Interviewer: What is the target, and where does the binder sit?

Designer: It is the Arp2/3 complex 41 kDa subunit from Rhabditida, possibly just one domain of it. The binder, a nanobody, sits against a stretch of beta strands and nearby loops.

Interviewer: The target sequence is: MVQASVSPPVPHWELGIGSIACHAWNKDRTQIAVSPSNNEIHIFEKSGDCWRSIHILTEHDLLITGIDWAPDTNRIVSCSHDKNAFVWTFDPKQGQWKPELVWIRTKSGSNLCKVVTKRK

The starting nanobody is: QVQLVESGGGLVQAGGSLRLSCAASGFTGIIIYMWWYRQAPGKEREWVAAIAAATGTAWYADSVKGRFTISRDNAKNTVYLQMNSLKPEDTAVYYCNVAVSVSPTYNRYYWGQGTQVTVSA

Folding the sequences together gives this model.
């Protein structure tokens, strides 16, 4: 079972956002994906002593309810109150994260991110 | 004023090597990604390699994998392309491209003017 951190590993004011609803670290902990209690996912990267948002992922329509970052494939999975889940893959040619809608057959439709994260 | 200065191009025989450099200056912000592209006469510009400035993670086009290595020196805001085992097909004008994070929600992209690489048979 994969779960979100009980507390954020970085205070929200260091990221310049009002809150952290959910987060996930990449494999090397050089980047963190964070939702500031809205429909966006921000990818932050540390530069010197400061964190900078270098990507904003905006495919969801409503509050993000879960984020996970698969260490082996470098894919991000996100879920939202909009009933959608996306898998995000980084496209180095454009320097952008690209979403793909995920349809997962489960007996429970809730916690799609947990189901996808558990399966990898 | 923003400047990207490419250097290291030239004429080389097939099987040879060249090292390209591109130094960026005069910008405000932090470089986050750097790229090399190339354009052969009569062809569209094509992507060659990319590097993430903070981590050094690199990506390559299939046509150059194993022969080309992208690297960077963050202190100098410089990206490099080491080109080994060069083939006539690698003949092109090579361009560097950088993405600069100006603010959390805004990136600017800058292109160099290019440096010629010619690989003779």
């Amino acid at each position: 079972m994969v779960q979100a951190s009980v507390s954020p590993p970085v205070p929200h004011w260091e990221l310049g956002i009002g809150s952290i609803a959910c987060h996930a670290w990449n494999k090397d902990r050089t980047q963190i994906a964070v939702s500031p209690s809205n429909n966006e996912i921000h990818i932050f990267e540390k530069s010197g002593d400061c964190w900078r948002s270098i990507h904003i992922l905006t495919e969801h329509d409503l509050l993000i309810t879960g984020i996970d970052w698969a260490p082996d494939t470098n894919r991000i999975v996100s879920c939202s109150h909009d009933k959608n889940a996306f898998v995000w893959t980084f496209d180095p040619k454009q320097g952008q994260w690209k979403p793909e809608l995920v349809w997962i057959r489960t007996k429970s439709g809730s916690n799609l991110c947990k189901v996808v994260t558990k399966r990898k | 004023q923003v400047q990207l200065v490419e250097s290291g191009g030239g004429l080389v025989q097939a099987g040879g090597s060249l090292r390209l450099s591109c130094a960026a200056s005069g910008f405000t912000g932090i470089i986050i990604y750097m790229w090399w592209y190339r354009q052969a006469p009569g062809k569209e510009r094509e992507w060659v390699a990319a590097i993430a400035a903070a981590t050094g993670t690199a990506w390559y086009a299939d046509s150059v994998k194993g022969r080309f290595t992208i690297s960077r020196d963050n202190a100098k805001n410089t990206v490099y392309l080491q080109m080994n085992s060069l083939k006539p097909e690698d003949t092109a004008v090579y361009y560097c491209n950088v993405a600069v994070s100006v603010s959390p929600t805004y990136n600017r992209y800058y292109w160099g003017q290019g440096t010629q690489v010619t690989v003779s048979a």

How should I read the results?

Designer: The structures, and every verdict on binding, come from computation rather than measurement. Numbering runs sequentially along each chain, without an antibody scheme, and each trial is compared with the working design, the best so far.

Interviewer: The first trial changes the binder's isoleucine 32 to valine and tyrosine 33 to tryptophan, both in CDR1.

Designer: Together they are predicted to weaken binding greatly. In the working design, Ile32 rests against the target's Ile54, while Tyr33 hydrogen-bonds to its His55 and lies against that residue and Phe90. Valine is shorter, and tryptophan is bulkier and lacks the hydroxyl. The variant cannot be placed reliably, and neither change can be singled out.

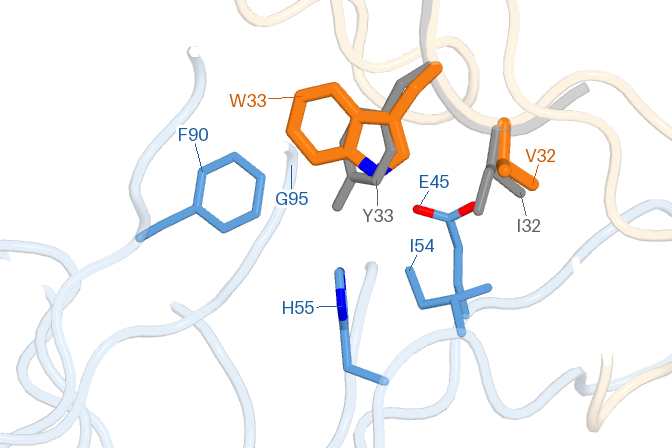
Tyrosine 33 to tryptophan and isoleucine 32 to valine, overlaid on the earlier pose near target Ile54, His55 and Phe90, with old side chains gray, new ones orange and target residues blue. The close-ups each come from a single predicted structure, whose polar contacts are dashed; the text goes by what most predictions agree on, which may be fewer bonds.

Interviewer: What about tyrosine 33 to phenylalanine with tryptophan 59 to arginine?

Designer: That pair is predicted to be very harmful, leaving no dependable binding position. Phenylalanine cannot make the hydrogen bond to the target's His55. Trp59, in CDR2, covers the target's Phe90 and Pro92, a nonpolar patch that probably suits a charged arginine poorly.

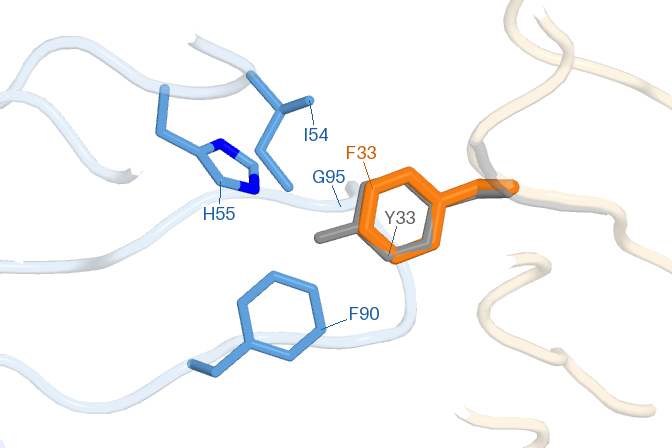
Tyrosine 33 to phenylalanine, overlaid on the earlier pose near target His55 and Phe90.

Interviewer: And tryptophan 59 to valine with serine 103 to aspartate?

Designer: Predicted binding weakens sharply, and the variant's placement is uncertain. Valine is nonpolar but offers the target's Phe90 and Pro92 far less surface. Ser103, in CDR3, only grazes the target's Ser53, though the added charge could also matter.

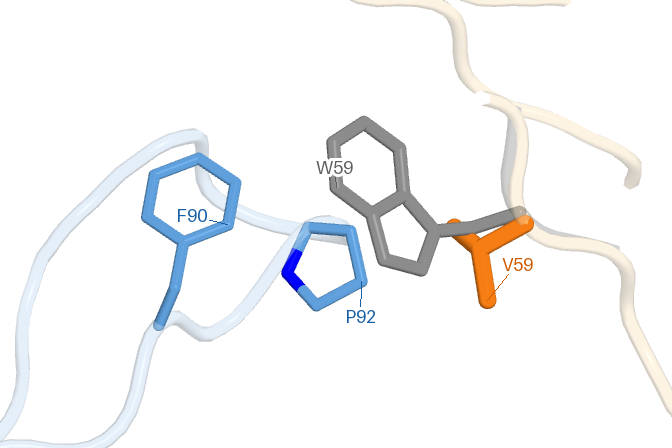
Tryptophan 59 to valine, overlaid on the earlier pose beside target Phe90 and Pro92.

Interviewer: What does threonine 55 to serine do?

Designer: It is predicted to be harmless, with no real gain. The binder's Thr55 leans on the target's Thr30, whereas serine, a methyl group smaller, keeps no consistent contact. That contact seems to contribute little. The working design keeps threonine.

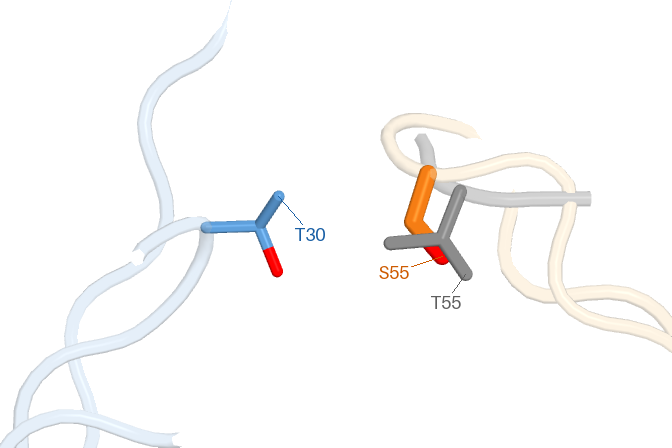
Threonine 55 to serine, beside target Thr30.

Interviewer: Suppose alanine 50 to histidine accompanies threonine 55 to serine.

Designer: The combination is predicted to be severely harmful, and no trustworthy arrangement emerges. Since the serine alone is tolerated, histidine is the likely cause. The binder's Ala50 sits against the target's Pro92, where a ring may not have room.

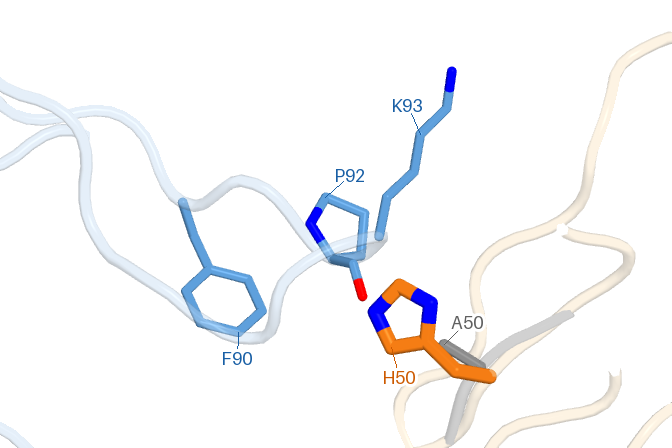
Alanine 50 to histidine, overlaid on the earlier pose near target Phe90, Pro92 and Lys93.

Interviewer: How about isoleucine 30 to leucine with tryptophan 59 to phenylalanine?

Designer: They are predicted to weaken binding substantially. Ile30, in CDR1, lies along the target's Arg52, and phenylalanine offers a smaller ring to its Phe90 and Pro92. Both changes look conservative, yet the complex is too uncertain to show new contacts or apportion the loss.

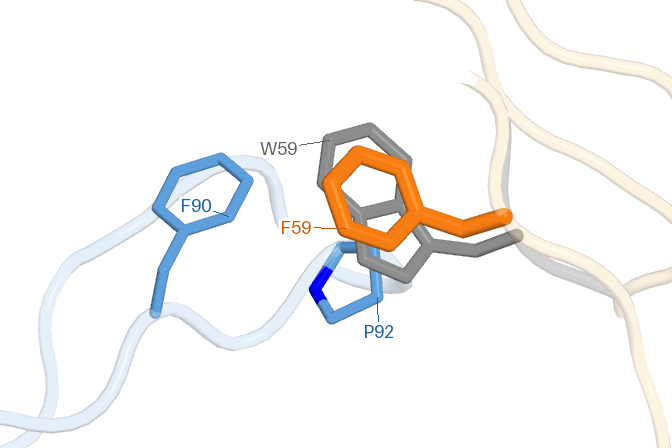
Tryptophan 59 to phenylalanine, beside target Phe90 and Pro92.

Interviewer: And tryptophan 59 to leucine by itself?

Designer: This too is predicted to be very harmful, again without a reliable placement. Here position 59 alone is responsible. I infer that the target's Phe90 and Pro92 need tryptophan's broad, flat surface, which also fits the arginine, valine and phenylalanine variants.

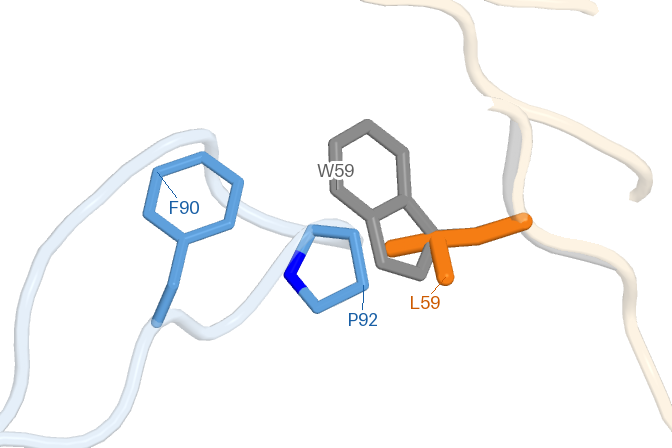
Tryptophan 59 to leucine, overlaid on the earlier pose beside target Phe90 and Pro92.

Interviewer: What happens with tyrosine 33 to phenylalanine and proline 104 to isoleucine?

Designer: A large weakening of binding is predicted, and the nanobody's position becomes doubtful. The hydroxyl available to the target's His55 is gone. Pro104 hydrogen-bonds through its backbone to the target's Ser53, and replacing its rigid ring may reshape CDR3. Either could contribute.

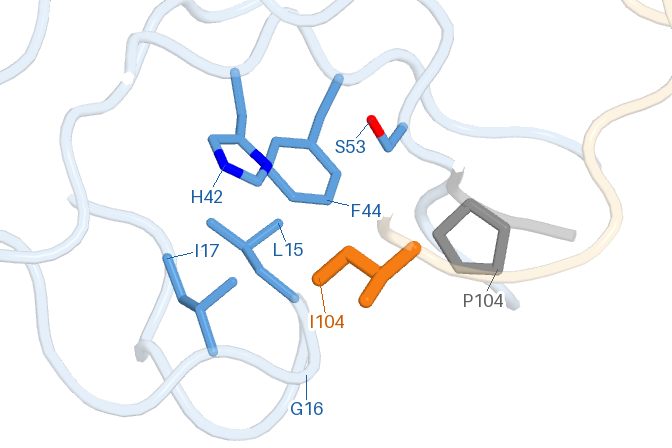
Proline 104 to isoleucine, near target Ile17, His42, Phe44 and Ser53.

Interviewer: What about tyrosine 109 to lysine, in CDR3?

Designer: It is predicted to strengthen binding. Tyrosine only brushes the target's Gln94, while lysine hydrogen-bonds to that residue's backbone, plausibly because a flexible chain can bring its amino group to the carbonyl. The gain comes despite the binder's Pro104 losing its bond to the target's Ser53. Lys109 joins the working design.

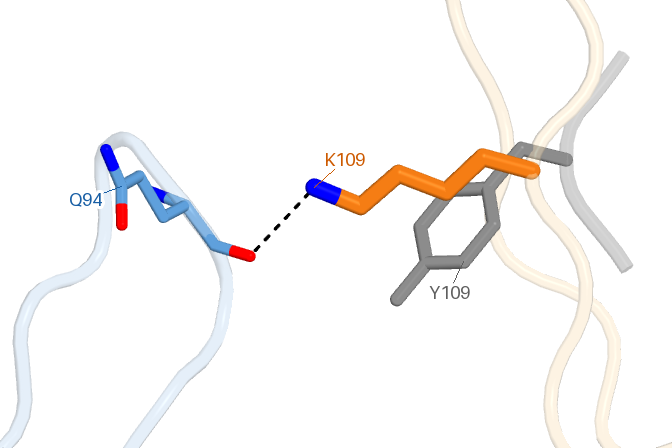
Tyrosine 109 to lysine, beside target Gln94.

Interviewer: From there, tyrosine 33 to asparagine and lysine 109 to asparagine?

Designer: These are predicted to be highly harmful, with no credible docked position. Asparagine can form hydrogen bonds, but it is short. It probably cannot replace the ring against the target's His55 and Phe90, or match lysine's reach to its Gln94.

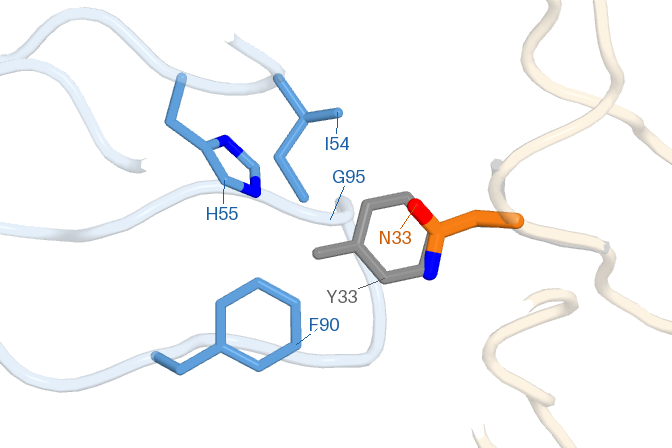
Tyrosine 33 to asparagine, overlaid on the earlier pose near target His55 and Phe90.

Interviewer: And isoleucine 30 to arginine with serine 101 to threonine?

Designer: The pair is predicted to weaken binding. Arg30 gains a hydrogen bond to the target's Ser47 and still touches its Arg52, but that puts two positive charges close together, and repulsion may outweigh the bond. Thr101, in CDR3, only skims the target's Ser53, where serine skims both Arg52 and Ser53.

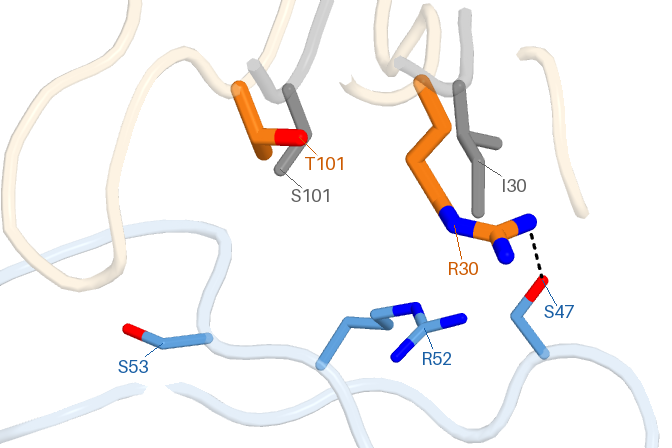
Isoleucine 30 to arginine and serine 101 to threonine, near target Ser47, Arg52 and Ser53.

Interviewer: How do serine 101 to arginine and threonine 105 to alanine fare?

Designer: They are predicted to be harmful. Arg101 hydrogen-bonds to the target's Ser53, backbone included, and lies against its Ile54. However, Ala105 keeps little of threonine's contact with the target's Ile56, and the binder's Asn107 loses a hydrogen bond to the backbone of target Ile54. The new bonds apparently do not compensate.

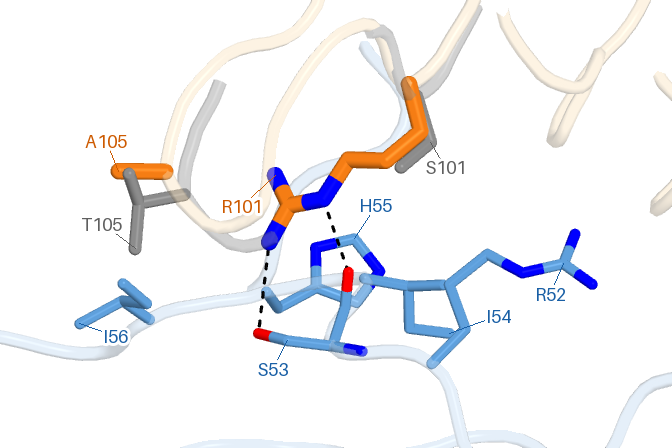
Serine 101 to arginine and threonine 105 to alanine, along target Arg52 to Ile56.

Interviewer: What about alanine 54 to valine with serine 101 to leucine?

Designer: Those are predicted to be helpful. The binder's Val54, in CDR2, keeps alanine's contact with the target's Glu45 and also reaches Ser47. Leu101 turns a glancing contact into real packing against the target's Arg52 and Ile54. The binder's Tyr33 now meets the target's Gly95, while Asn107 again loses its bond. Extra nonpolar contact may explain the gain, though neither change is isolated. Both enter the working design.

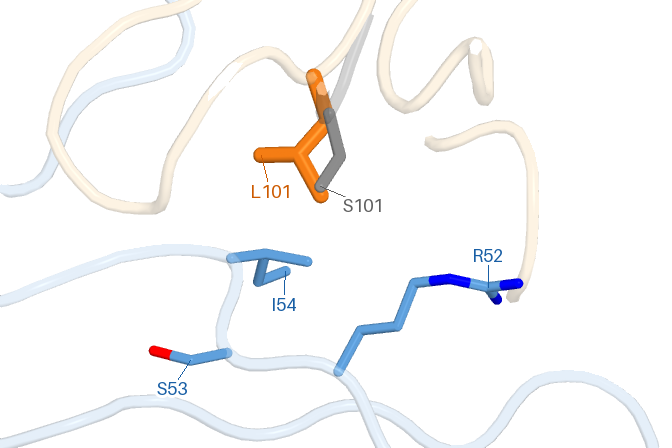
Serine 101 to leucine, beside target Arg52, Ser53 and Ile54.

Interviewer: And serine 103 to glycine with threonine 105 to glycine?

Designer: Binding is predicted to strengthen. Ser103 has no lasting contact, and Gly103 just brushes the target's Ser53. Position 105 trades packing against the target's Ile56 for a backbone-to-backbone hydrogen bond with Ser53. The glycines may let CDR3 bend closer to that strand. Both are carried forward.

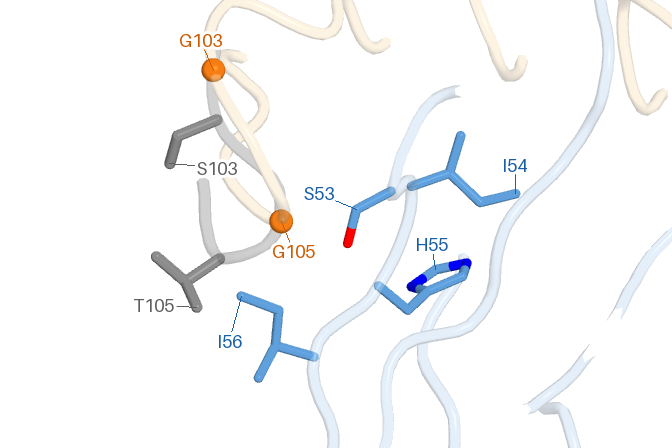
Threonine 105 to glycine and serine 103 to glycine, along target Ser53 to Ile56.

Interviewer: What does proline 104 to phenylalanine do?

Designer: It is predicted to be harmless, leaving binding about level. Proline hardly meets the target's Ser53 and Ile56, while phenylalanine nestles against its Ile17, His42, Phe44 and Ser53. The binder's Gly105 adds backbone hydrogen bonds to the target's Ser53 and Ile56, and the binder's Tyr106 also reaches Ile56. These contacts do not explain the lack of gain. Proline stays.

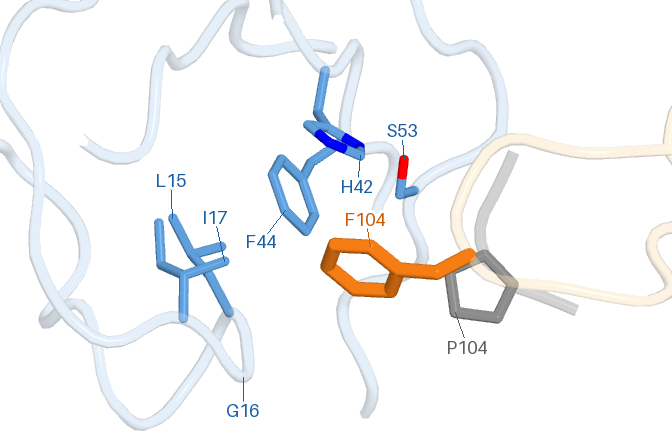
Proline 104 to phenylalanine, near target Ile17, His42, Phe44 and Ser53.

Interviewer: And glycine 105 to methionine?

Designer: That is predicted to weaken binding. Methionine touches the target's His42, Ser53 and Ile56, but the backbone bond to Ser53 disappears, and the binder's Leu101 loses contact with the target's Ile54. As with threonine and alanine, a side chain here may hinder the loop's close approach.

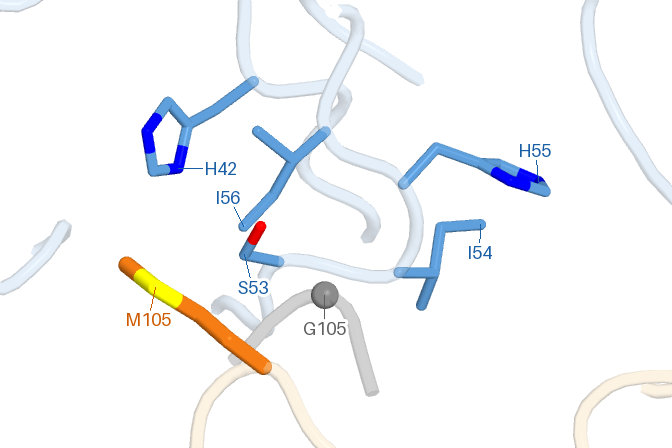
Glycine 105 to methionine, near target His42, Ser53 and Ile56.

Interviewer: What about tyrosine 33 to tryptophan alone, on the current working design?

Designer: It is predicted to be harmful. Tryptophan keeps the contacts with the target's His55, Phe90 and Gly95 and adds Ile54, but loses the hydrogen bond to His55. Considering the phenylalanine and asparagine variants too, this spot seems to need both a ring and a well-placed hydroxyl.

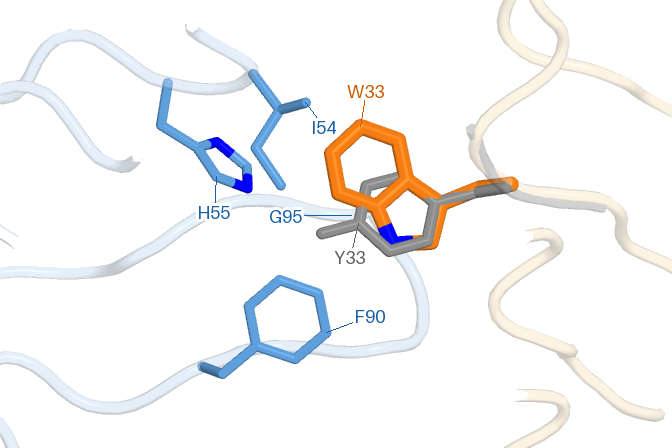
Tyrosine 33 to tryptophan, near target Ile54, His55, Phe90 and Gly95.

Interviewer: And isoleucine 30 to proline?

Designer: The change is predicted to be harmless but no improvement. Proline lies against the target's Arg52 as isoleucine does, and the binder's Gly105 gains a backbone hydrogen bond to the target's Ser53. Isoleucine's exact shape seems dispensable, but the working design keeps it.

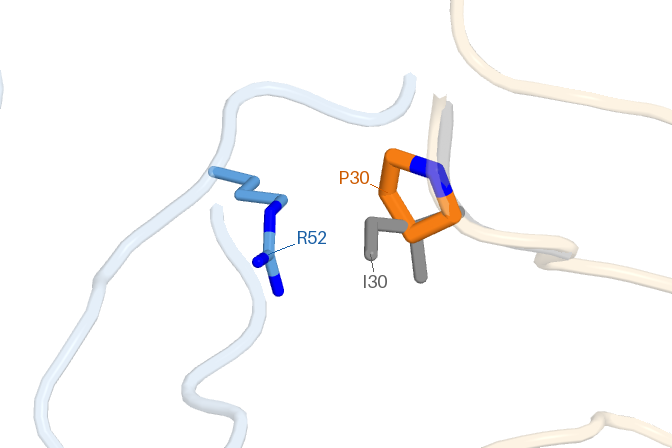
Isoleucine 30 to proline, beside target Arg52.

Interviewer: Which design is best overall?

Designer: The one carrying alanine 54 to valine, serine 101 to leucine, serine 103 to glycine, threonine 105 to glycine and tyrosine 109 to lysine. It is predicted to bind far more strongly than the start, and its interface is modelled with confidence.

Its sequence is: QVQLVESGGGLVQAGGSLRLSCAASGFTGIIIYMWWYRQAPGKEREWVAAIAAVTGTAWYADSVKGRFTISRDNAKNTVYLQMNSLKPEDTAVYYCNVAVLVGPGYNRKYWGQGTQVTVSA

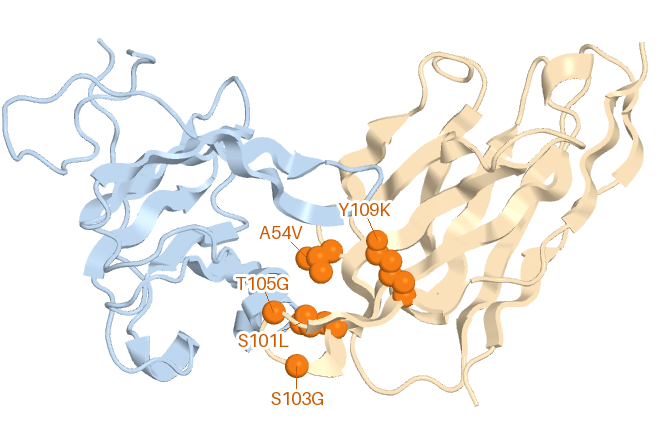
The whole final complex, with the target pale blue, the binder pale orange and side chains that differ from the start as orange spheres.

Interviewer: So what does this target want from a binder?

Designer: The predictions favor an aromatic core: Tyr33 bonding to the target's His55 and touching Phe90, and Trp59 covering its Phe90 and Pro92, with a small Ala50 alongside. The binder's Trp35, Tyr37 and Trp47 hold the target's loop at Pro92 and Lys93, though no trial varies them. Lys109 supplies a long hydrogen-bond donor for the backbone of target Gln94.

Along the target's Arg52 to Ile54, they favor nonpolar side chains at binder positions 30, 32 and 101, and glycines at 103 and 105, with Gly105 bonding backbone to backbone with Ser53. Val54 beside the target's Glu45 is favored in company with Leu101, while positions 55 and 104 allow some latitude.

They argue against replacing Tyr33 or Trp59, adding bulk at 50 or 105, and probably against positive charge beside the target's Arg52. Extra contacts are not predicted to pay when they cost the bond to the target's His55 or the backbone pairing with its Ser53.